A lone tryptophan sat among the strand residues of the binding site, which also took in helices and asparagine-rich loops. The target was a nuclear transport factor 2 family protein from Chloroflexota, and its partner was an 82-residue minibinder. All structures and binding changes described here were computed, not measured.

Target sequence: MTQTESVVQELLALDQERLQAMADNDVDTLNRILSDDLSYVHTSAAVDTKESFTSGIASGRLNYESIVSSNTAVRLYGDDTALVTGNADVRVNGNEFSLQFTDVYIKKDAGWQLVSWHATRLP

Starting binder: SELAEMVFRLRRELASLKRQVRKYRKLAEESGDPEAERILRILERMKEVLQQILRAVEKAAVEEAEENGDEEGLEELLGAAA

Backbone model:
């Protein structure tokens, strides 16, 4: 596996781990993956910070029963910037729908971290 | 409303239960203890049941808010999603 293929697989696995942590209320994993300057833009256009998002998960304000991505792809820009794009089927707070997303990851000293999630609801 | 209050309470309880599931999953994996595994399976079943109850109450609460034209209530119930 090439170095580029290895980084792509690492980012795909990391994004899957983040989504599963949301469903599992695994705040420790979220704190590791989410950047302190995260902007999380929901399909409703509401915006969470790392702190409000993780608090929402911990309290049950954001109750993800499931969030499962598909058609995921990674684009690398230089050595420290990556986009993960795809679709997700979501059941959250009793609402079930599909979305299209773009994640931005930045490589920090401790590893890749999510700095941006932006989603649009699909019909 | 009483349905909306029930939804918020059940969501808090489910969050707590998810944390317990994760705690016992880690314990079972690290220790291999059959009792930890048994407790994990019970907690996972409880989580599934609570989620089913929550789905039903959420549906009822949303329908009530829609029938009453309660836009603020709908926003609170559905929240910022995904």
């Amino acid at each position: 596996m090439t170095q580029t293929e290895s980084v792509v697989q690492e980012l795909l696995a990391l994004d899957q781990e983040r989504l599963q942590a949301m469903a599992d209320n695994d705040v420790d994993t979220l704190n590791r993956i989410l950047s302190d300057d995260l902007s999380y833009v929901h399909t409703s256009a509401a915006v969470d910070t790392k702190e409000s998002f993780t608090s929402g998960i911990a309290s049950g304000r954001l109750n993800y029963e499931s969030i499962v991505s598909s058609n995921t792809a990674v684009r690398l820009y230089g050595d420290d910037t990556a986009l993960v794009t795809g679709n997700a089927d979501v059941r959250v707070n009793g609402n079930e729908f599909s979305l299209q997303f773009t994640d931005v990851y930045i490589k920090k000293d401790a590893g890749w971290q999510l700095v941006s999630w932006h989603a649009t609801r699909l019909p | 409303s009483e349905l909306a209050e029930m939804v918020f309470r059940l969501r808090r309880e489910l969050a707590s239960l998810k944390r317990q599931v994760r705690k016992y999953r880690k314990l079972a994996e690290e220790s291999g203890d059959p009792e930890a595994e048994r407790i994990l399976r019970i907690l996972e079943r409880m989580k599934e049941v609570l989620q089913q109850i929550l789905r039903a109450v959420e549906k009822a609460a949303v329908e009530e808010a829609e029938e009453n034209g309660d836009e603020e209530g709908l926003e609170e119930l559905l929240g910022a999603a995904a």

Each step altered the template, meaning the best binder so far.

## Step 1: Positions 18 and 81

Phenylalanine in place of Lys18, with tyrosine in place of Ala81, brought a large reduction in predicted binding. From the first helix, Lys18 had hydrogen-bonded to target Asn63 and the backbones of Ala23 and Tyr64, whereas phenylalanine only rested against Asp24 and Asn25. Tyr81, in the binder's tail, met target His42 and Leu62. Losing the lysine's bonds was a plausible cause, although neither change was tested alone.

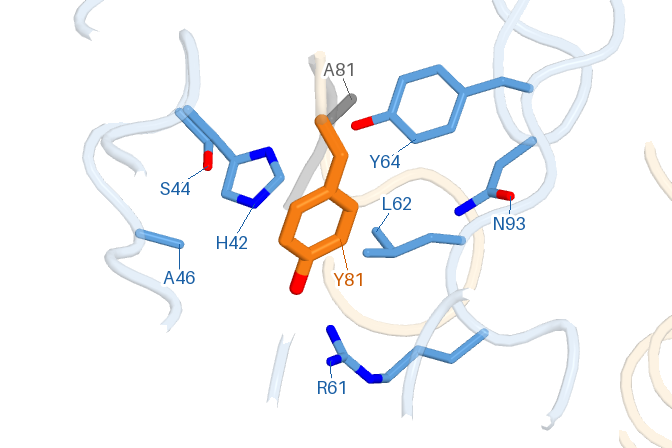
Tyrosine (orange) in place of Ala81 (gray), with target residues including His42 and Leu62 in blue. Here and below, any dashes link polar atoms that lie close in one sampled model; the text follows the consensus of the predictions, so the two can differ.

## Step 2: Position 77

With phenylalanine in place of Leu77, predicted affinity held steady, and the template was kept. This third-helix leucine had only grazed target Asn93, and the ring found no lasting partner, suggesting that the side chain contributed little.

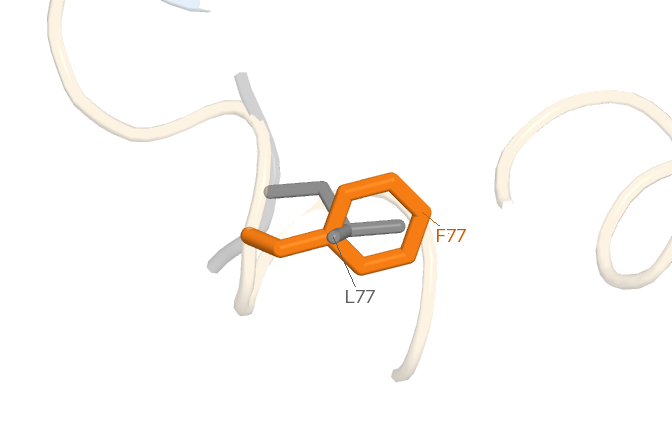
Phenylalanine in place of Leu77, with no target residue near enough to draw.

## Step 3: Positions 18 and 77

Given asparagine in place of Lys18 and tyrosine in place of Leu77, the binder was predicted to bind less readily. Asn18 hydrogen-bonded to target Asn25 but lost the bonds to Ala23, Asn63 and Tyr64, while Tyr77 made no stable contact. Asparagine may have been too short to stand in for lysine, though the tyrosine could have shared the blame.

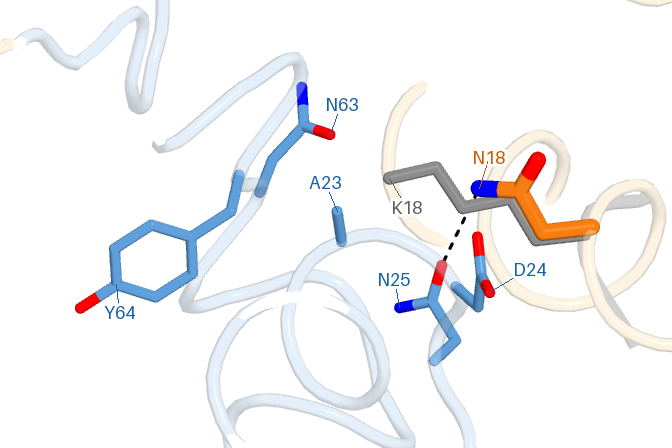
Asparagine in place of Lys18, near target Ala23, Asn25, Asn63 and Tyr64.

## Step 4: Position 62

The variant with phenylalanine in place of Val62 was expected to bind more avidly, and it became the template. Valine, on the second helix, had made no persistent contact, but the larger ring lay against target Gly94. Glycine leaves its backbone accessible to a flat ring, which probably explained the gain. Binder Leu78 also settled against target Asn95, while binder Ala82 lost contacts with target Val90 and Trp117.

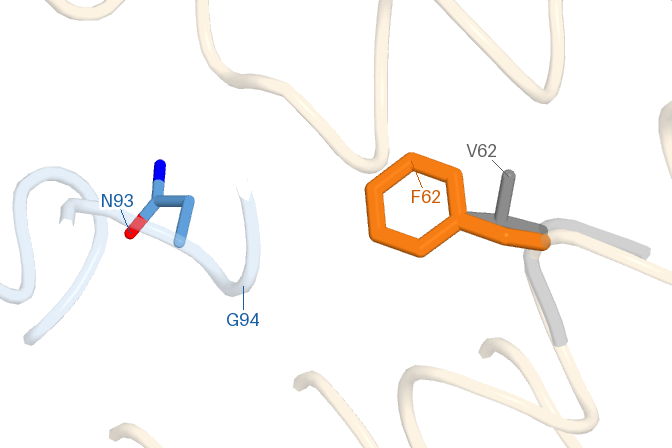
Phenylalanine in place of Val62, beside target Asn93 and Gly94.

## Step 5: Position 11

With threonine in place of Arg11, modelled binding fell sharply. The first-helix arginine had touched target Gly60 and Asn93 and hydrogen-bonded to the latter's backbone. Threonine reached only Gly60 and Asn63. Binder Phe62 and Leu78 also lost their hold on the target's Asn93 loop, suggesting that arginine supported a wider patch.

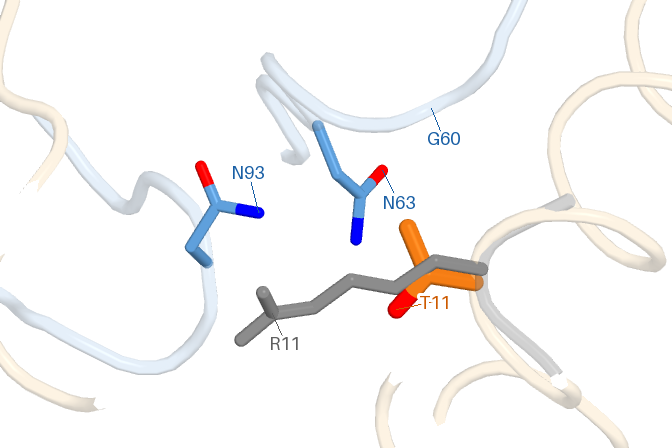
Threonine in place of Arg11, near target Gly60, Asn63 and Asn93.

## Step 6: Positions 12 and 58

The computed effect of histidine in place of Arg12 and glycine in place of Glu58 was a reduction in binding. His12 gained a hydrogen bond to the backbone of target Ser59, but target Gly94 lost both its bond from Glu58 and its contact with binder Phe62. Glycine may also have loosened the second helix, although the two changes could not be separated.

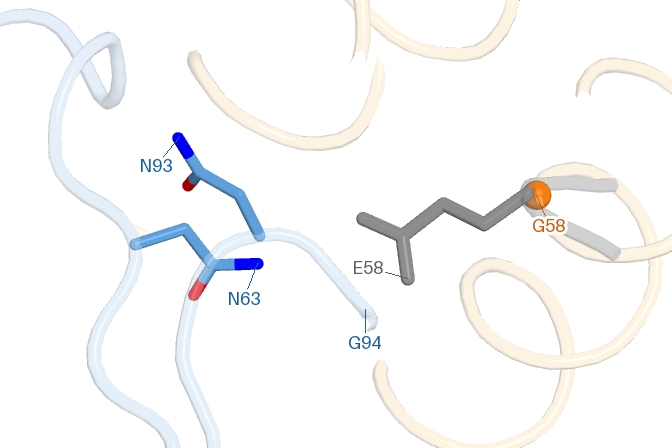
Glycine in place of Glu58, near target Asn63, Asn93 and Gly94.

## Step 7: Positions 22 and 77

With lysine in place of both Arg22 and Leu77, predicted affinity went down. Lys22 preserved the first helix's salt bridge to target Asp26, and Lys77 had no regular partner. Binder Leu78 slipped from target Asn95, but other contacts formed, leaving no clear explanation.

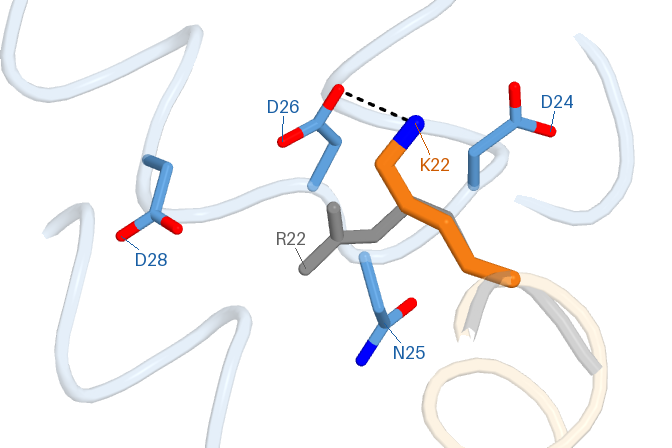
Lysine in place of Arg22, near target Asp24, Asn25 and Asp26.

## Step 8: Position 55

Carrying isoleucine in place of Arg55, the binder was predicted to engage the target less readily. The second-helix arginine had formed a salt bridge with target Glu65 while lying near the like-charged Arg91. Isoleucine leaned on Arg91 but gave up the bridge, which was apparently worth more than relief from the repulsion.

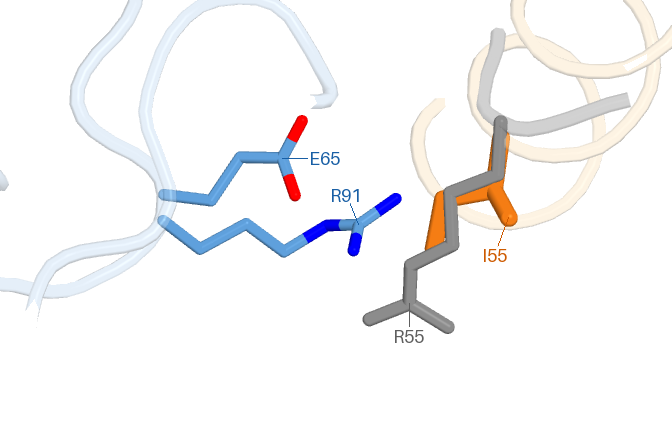
Isoleucine in place of Arg55, beside target Glu65 and Arg91.

## Step 9: Positions 58 and 62

The variant with histidine in place of Glu58 and isoleucine in place of Phe62 was expected to bind less avidly. His58 touched target Gly94 and bonded to the backbone of Asn93 instead. Ile62, like the earlier valine, made no lasting contact, and binder Leu78 lost its links to that loop. The missing ring was a plausible, unisolated cause.

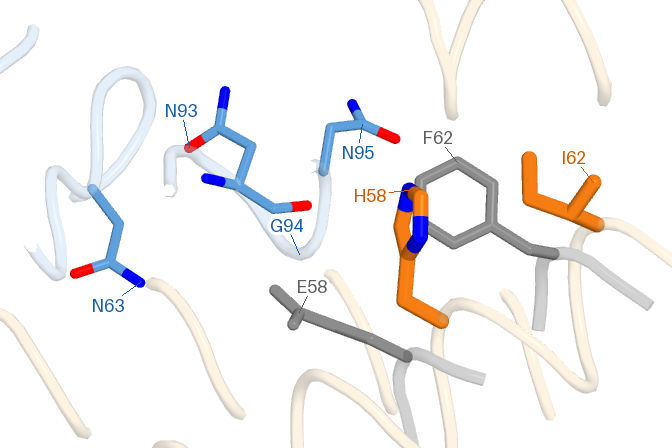
Histidine in place of Glu58 and isoleucine in place of Phe62, near target Asn93, Gly94 and Asn95.

## Step 10: Position 82

With valine in place of Ala82, modelled binding stayed level. The template's terminal alanine had only brushed target residues such as Tyr40, Phe97 and Trp117. Valine bonded through its backbone to target Thr43 and Ser44, without evident benefit, and was not retained.

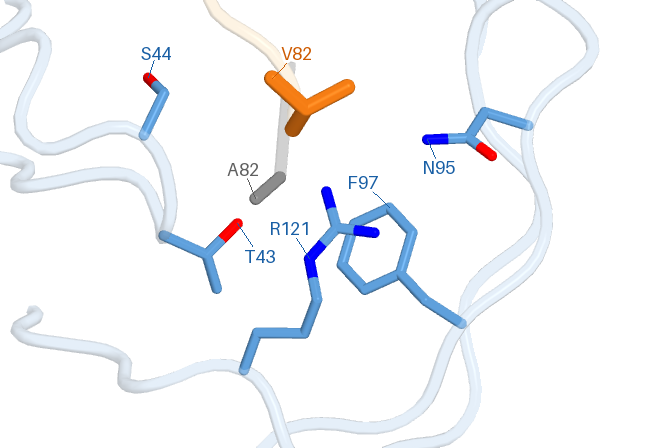
Valine in place of Ala82, with the old binder laid onto the new pose, near target Thr43, Ser44 and Phe97.

## Step 11: Position 82

The predicted effect of leucine in place of Ala82 was neutral, so alanine stayed. Leucine nestled against target Val92, Asn95 and Phe97, and its backbone bonded to His42. A chain end may be too mobile to profit from such added contacts.

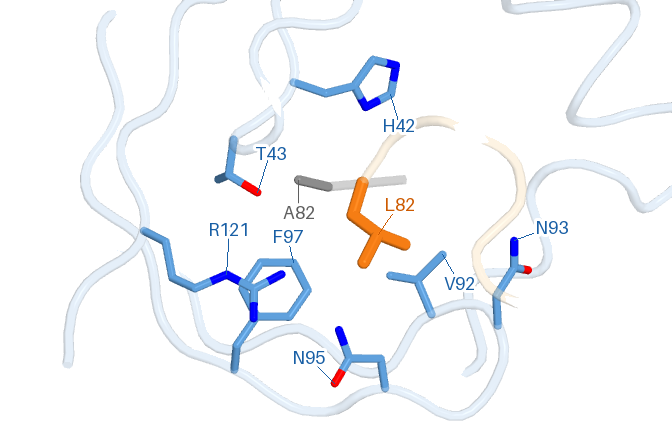
Leucine in place of Ala82, near target His42, Val92, Asn95 and Phe97.

## Step 12: Positions 11 and 14

With histidine in place of Arg11 and alanine in place of Leu14, computed affinity went down steeply. Histidine bonded to target Asn63 rather than the Asn93 backbone, and binder Phe62 left target Gly94. Binder position 14 only skimmed Asn63 before and after, making the loss of arginine the likelier cause.

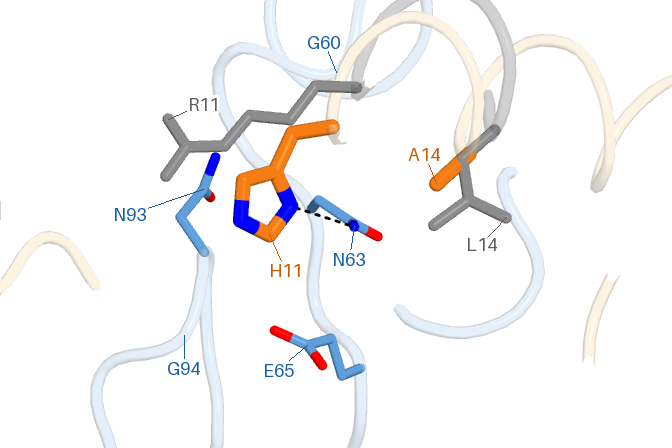
Histidine in place of Arg11 and alanine in place of Leu14, near target Gly60, Asn63 and Asn93.

## Step 13: Position 11

Given leucine in place of Arg11, the binder was predicted to bind far less readily. Leucine touched target Asn63 and Asn93, but its side chain could donate no hydrogen bond. Binder Phe62 and Leu78 again disengaged, implying that packing could not replace arginine's long polar reach.

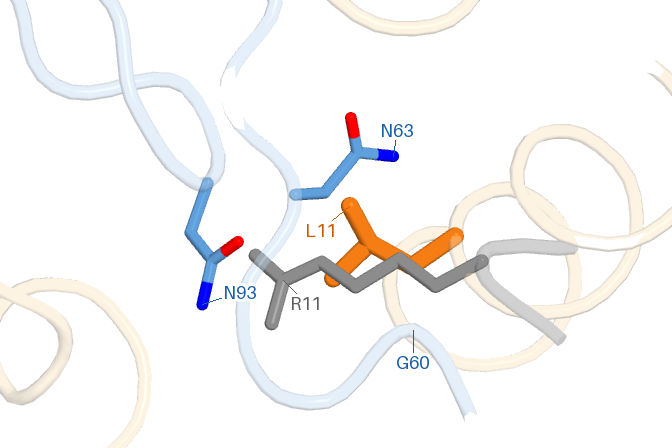
Leucine in place of Arg11, near target Gly60, Asn63 and Asn93.

## Step 14: Positions 22 and 80

The variant with valine in place of both Arg22 and Ala80 was expected to bind more avidly, and it became the template. Val22 surrendered the salt bridge to target Asp26 but lay against Asp24 and Asp26, while binder Arg25 formed a new bridge to Asp24. In the tail, where alanine had made only glancing contact, Val80 pressed on target His42 and Ala46 and bonded through its backbone to Ser44. Either change, or both, could have supplied the gain.

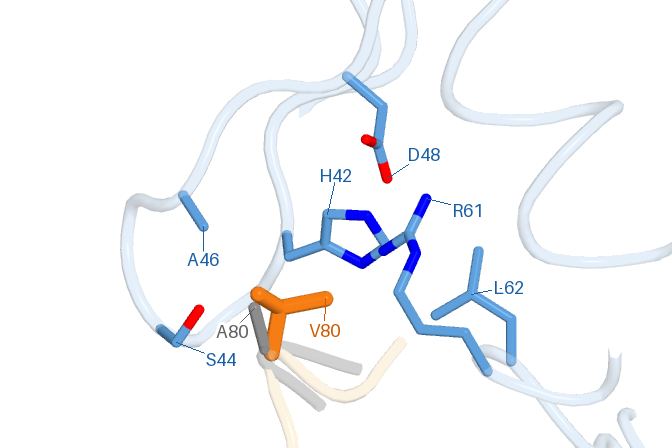
Valine in place of Ala80, near target His42, Ser44 and Ala46.

## Step 15: Position 58

With tryptophan in place of Glu58, modelled binding fell greatly. Glutamate had scarcely met the target in this template. Tryptophan covered target Asn93 and Gly94 and bonded to the Asn93 backbone, but binder Phe62 lost Gly94. The two rings may have competed for one small surface.

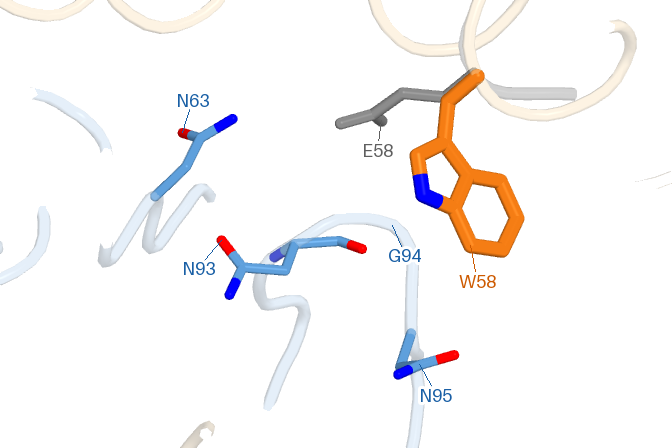
Tryptophan in place of Glu58, near target Asn93, Gly94 and Asn95.

## Step 16: Positions 14 and 81

Histidine in place of Leu14, with leucine in place of Ala81, had a neutral effect on predicted binding, and neither was kept. His14 gained a hydrogen bond to target Asn63, while Leu81 lost alanine's backbone bond to target His42 and its close fit against Phe97. The effects may have cancelled.

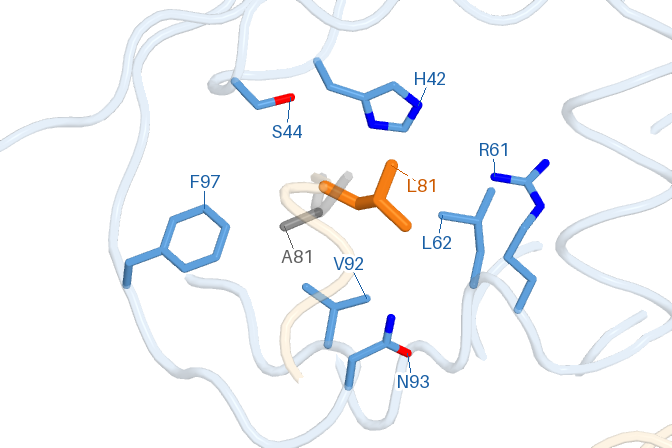
Leucine in place of Ala81, near target His42, Val92 and Phe97.

## The resulting design

The best design came from step 14. It carried Val22, Phe62 and Val80 and was predicted to bind better than the start, with a confidently modelled interface.

Final binder: SELAEMVFRLRRELASLKRQVVKYRKLAEESGDPEAERILRILERMKEVLQQILRAVEKAAFEEAEENGDEEGLEELLGVAA

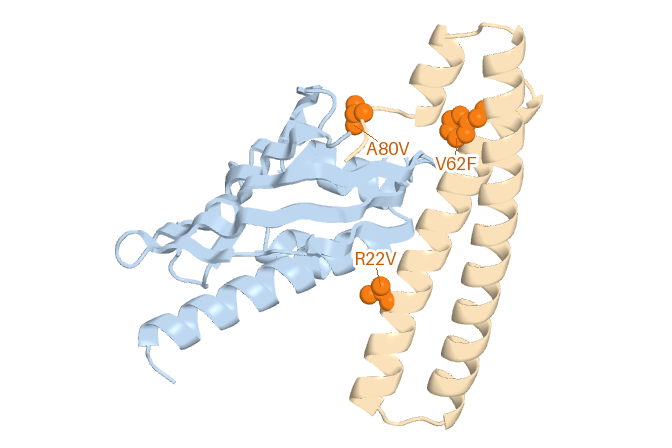
The final complex, with the target pale blue, the binder pale orange and the side chains that differ from the start as orange spheres.

The predictions favored long, positively charged side chains at three binder positions: Arg11 for the backbone of target Asn93, Arg55 for target Glu65 and, on evidence from paired changes only, Lys18 for target Ala23, Asn63 and Tyr64. They also favored an aromatic ring at binder position 62 against target Gly94, and valines together at 22 and 80. Extra bulk at 77 or 82 earned nothing. The changes to avoid were those that removed the polar anchors or replaced Glu58, where tryptophan was especially costly.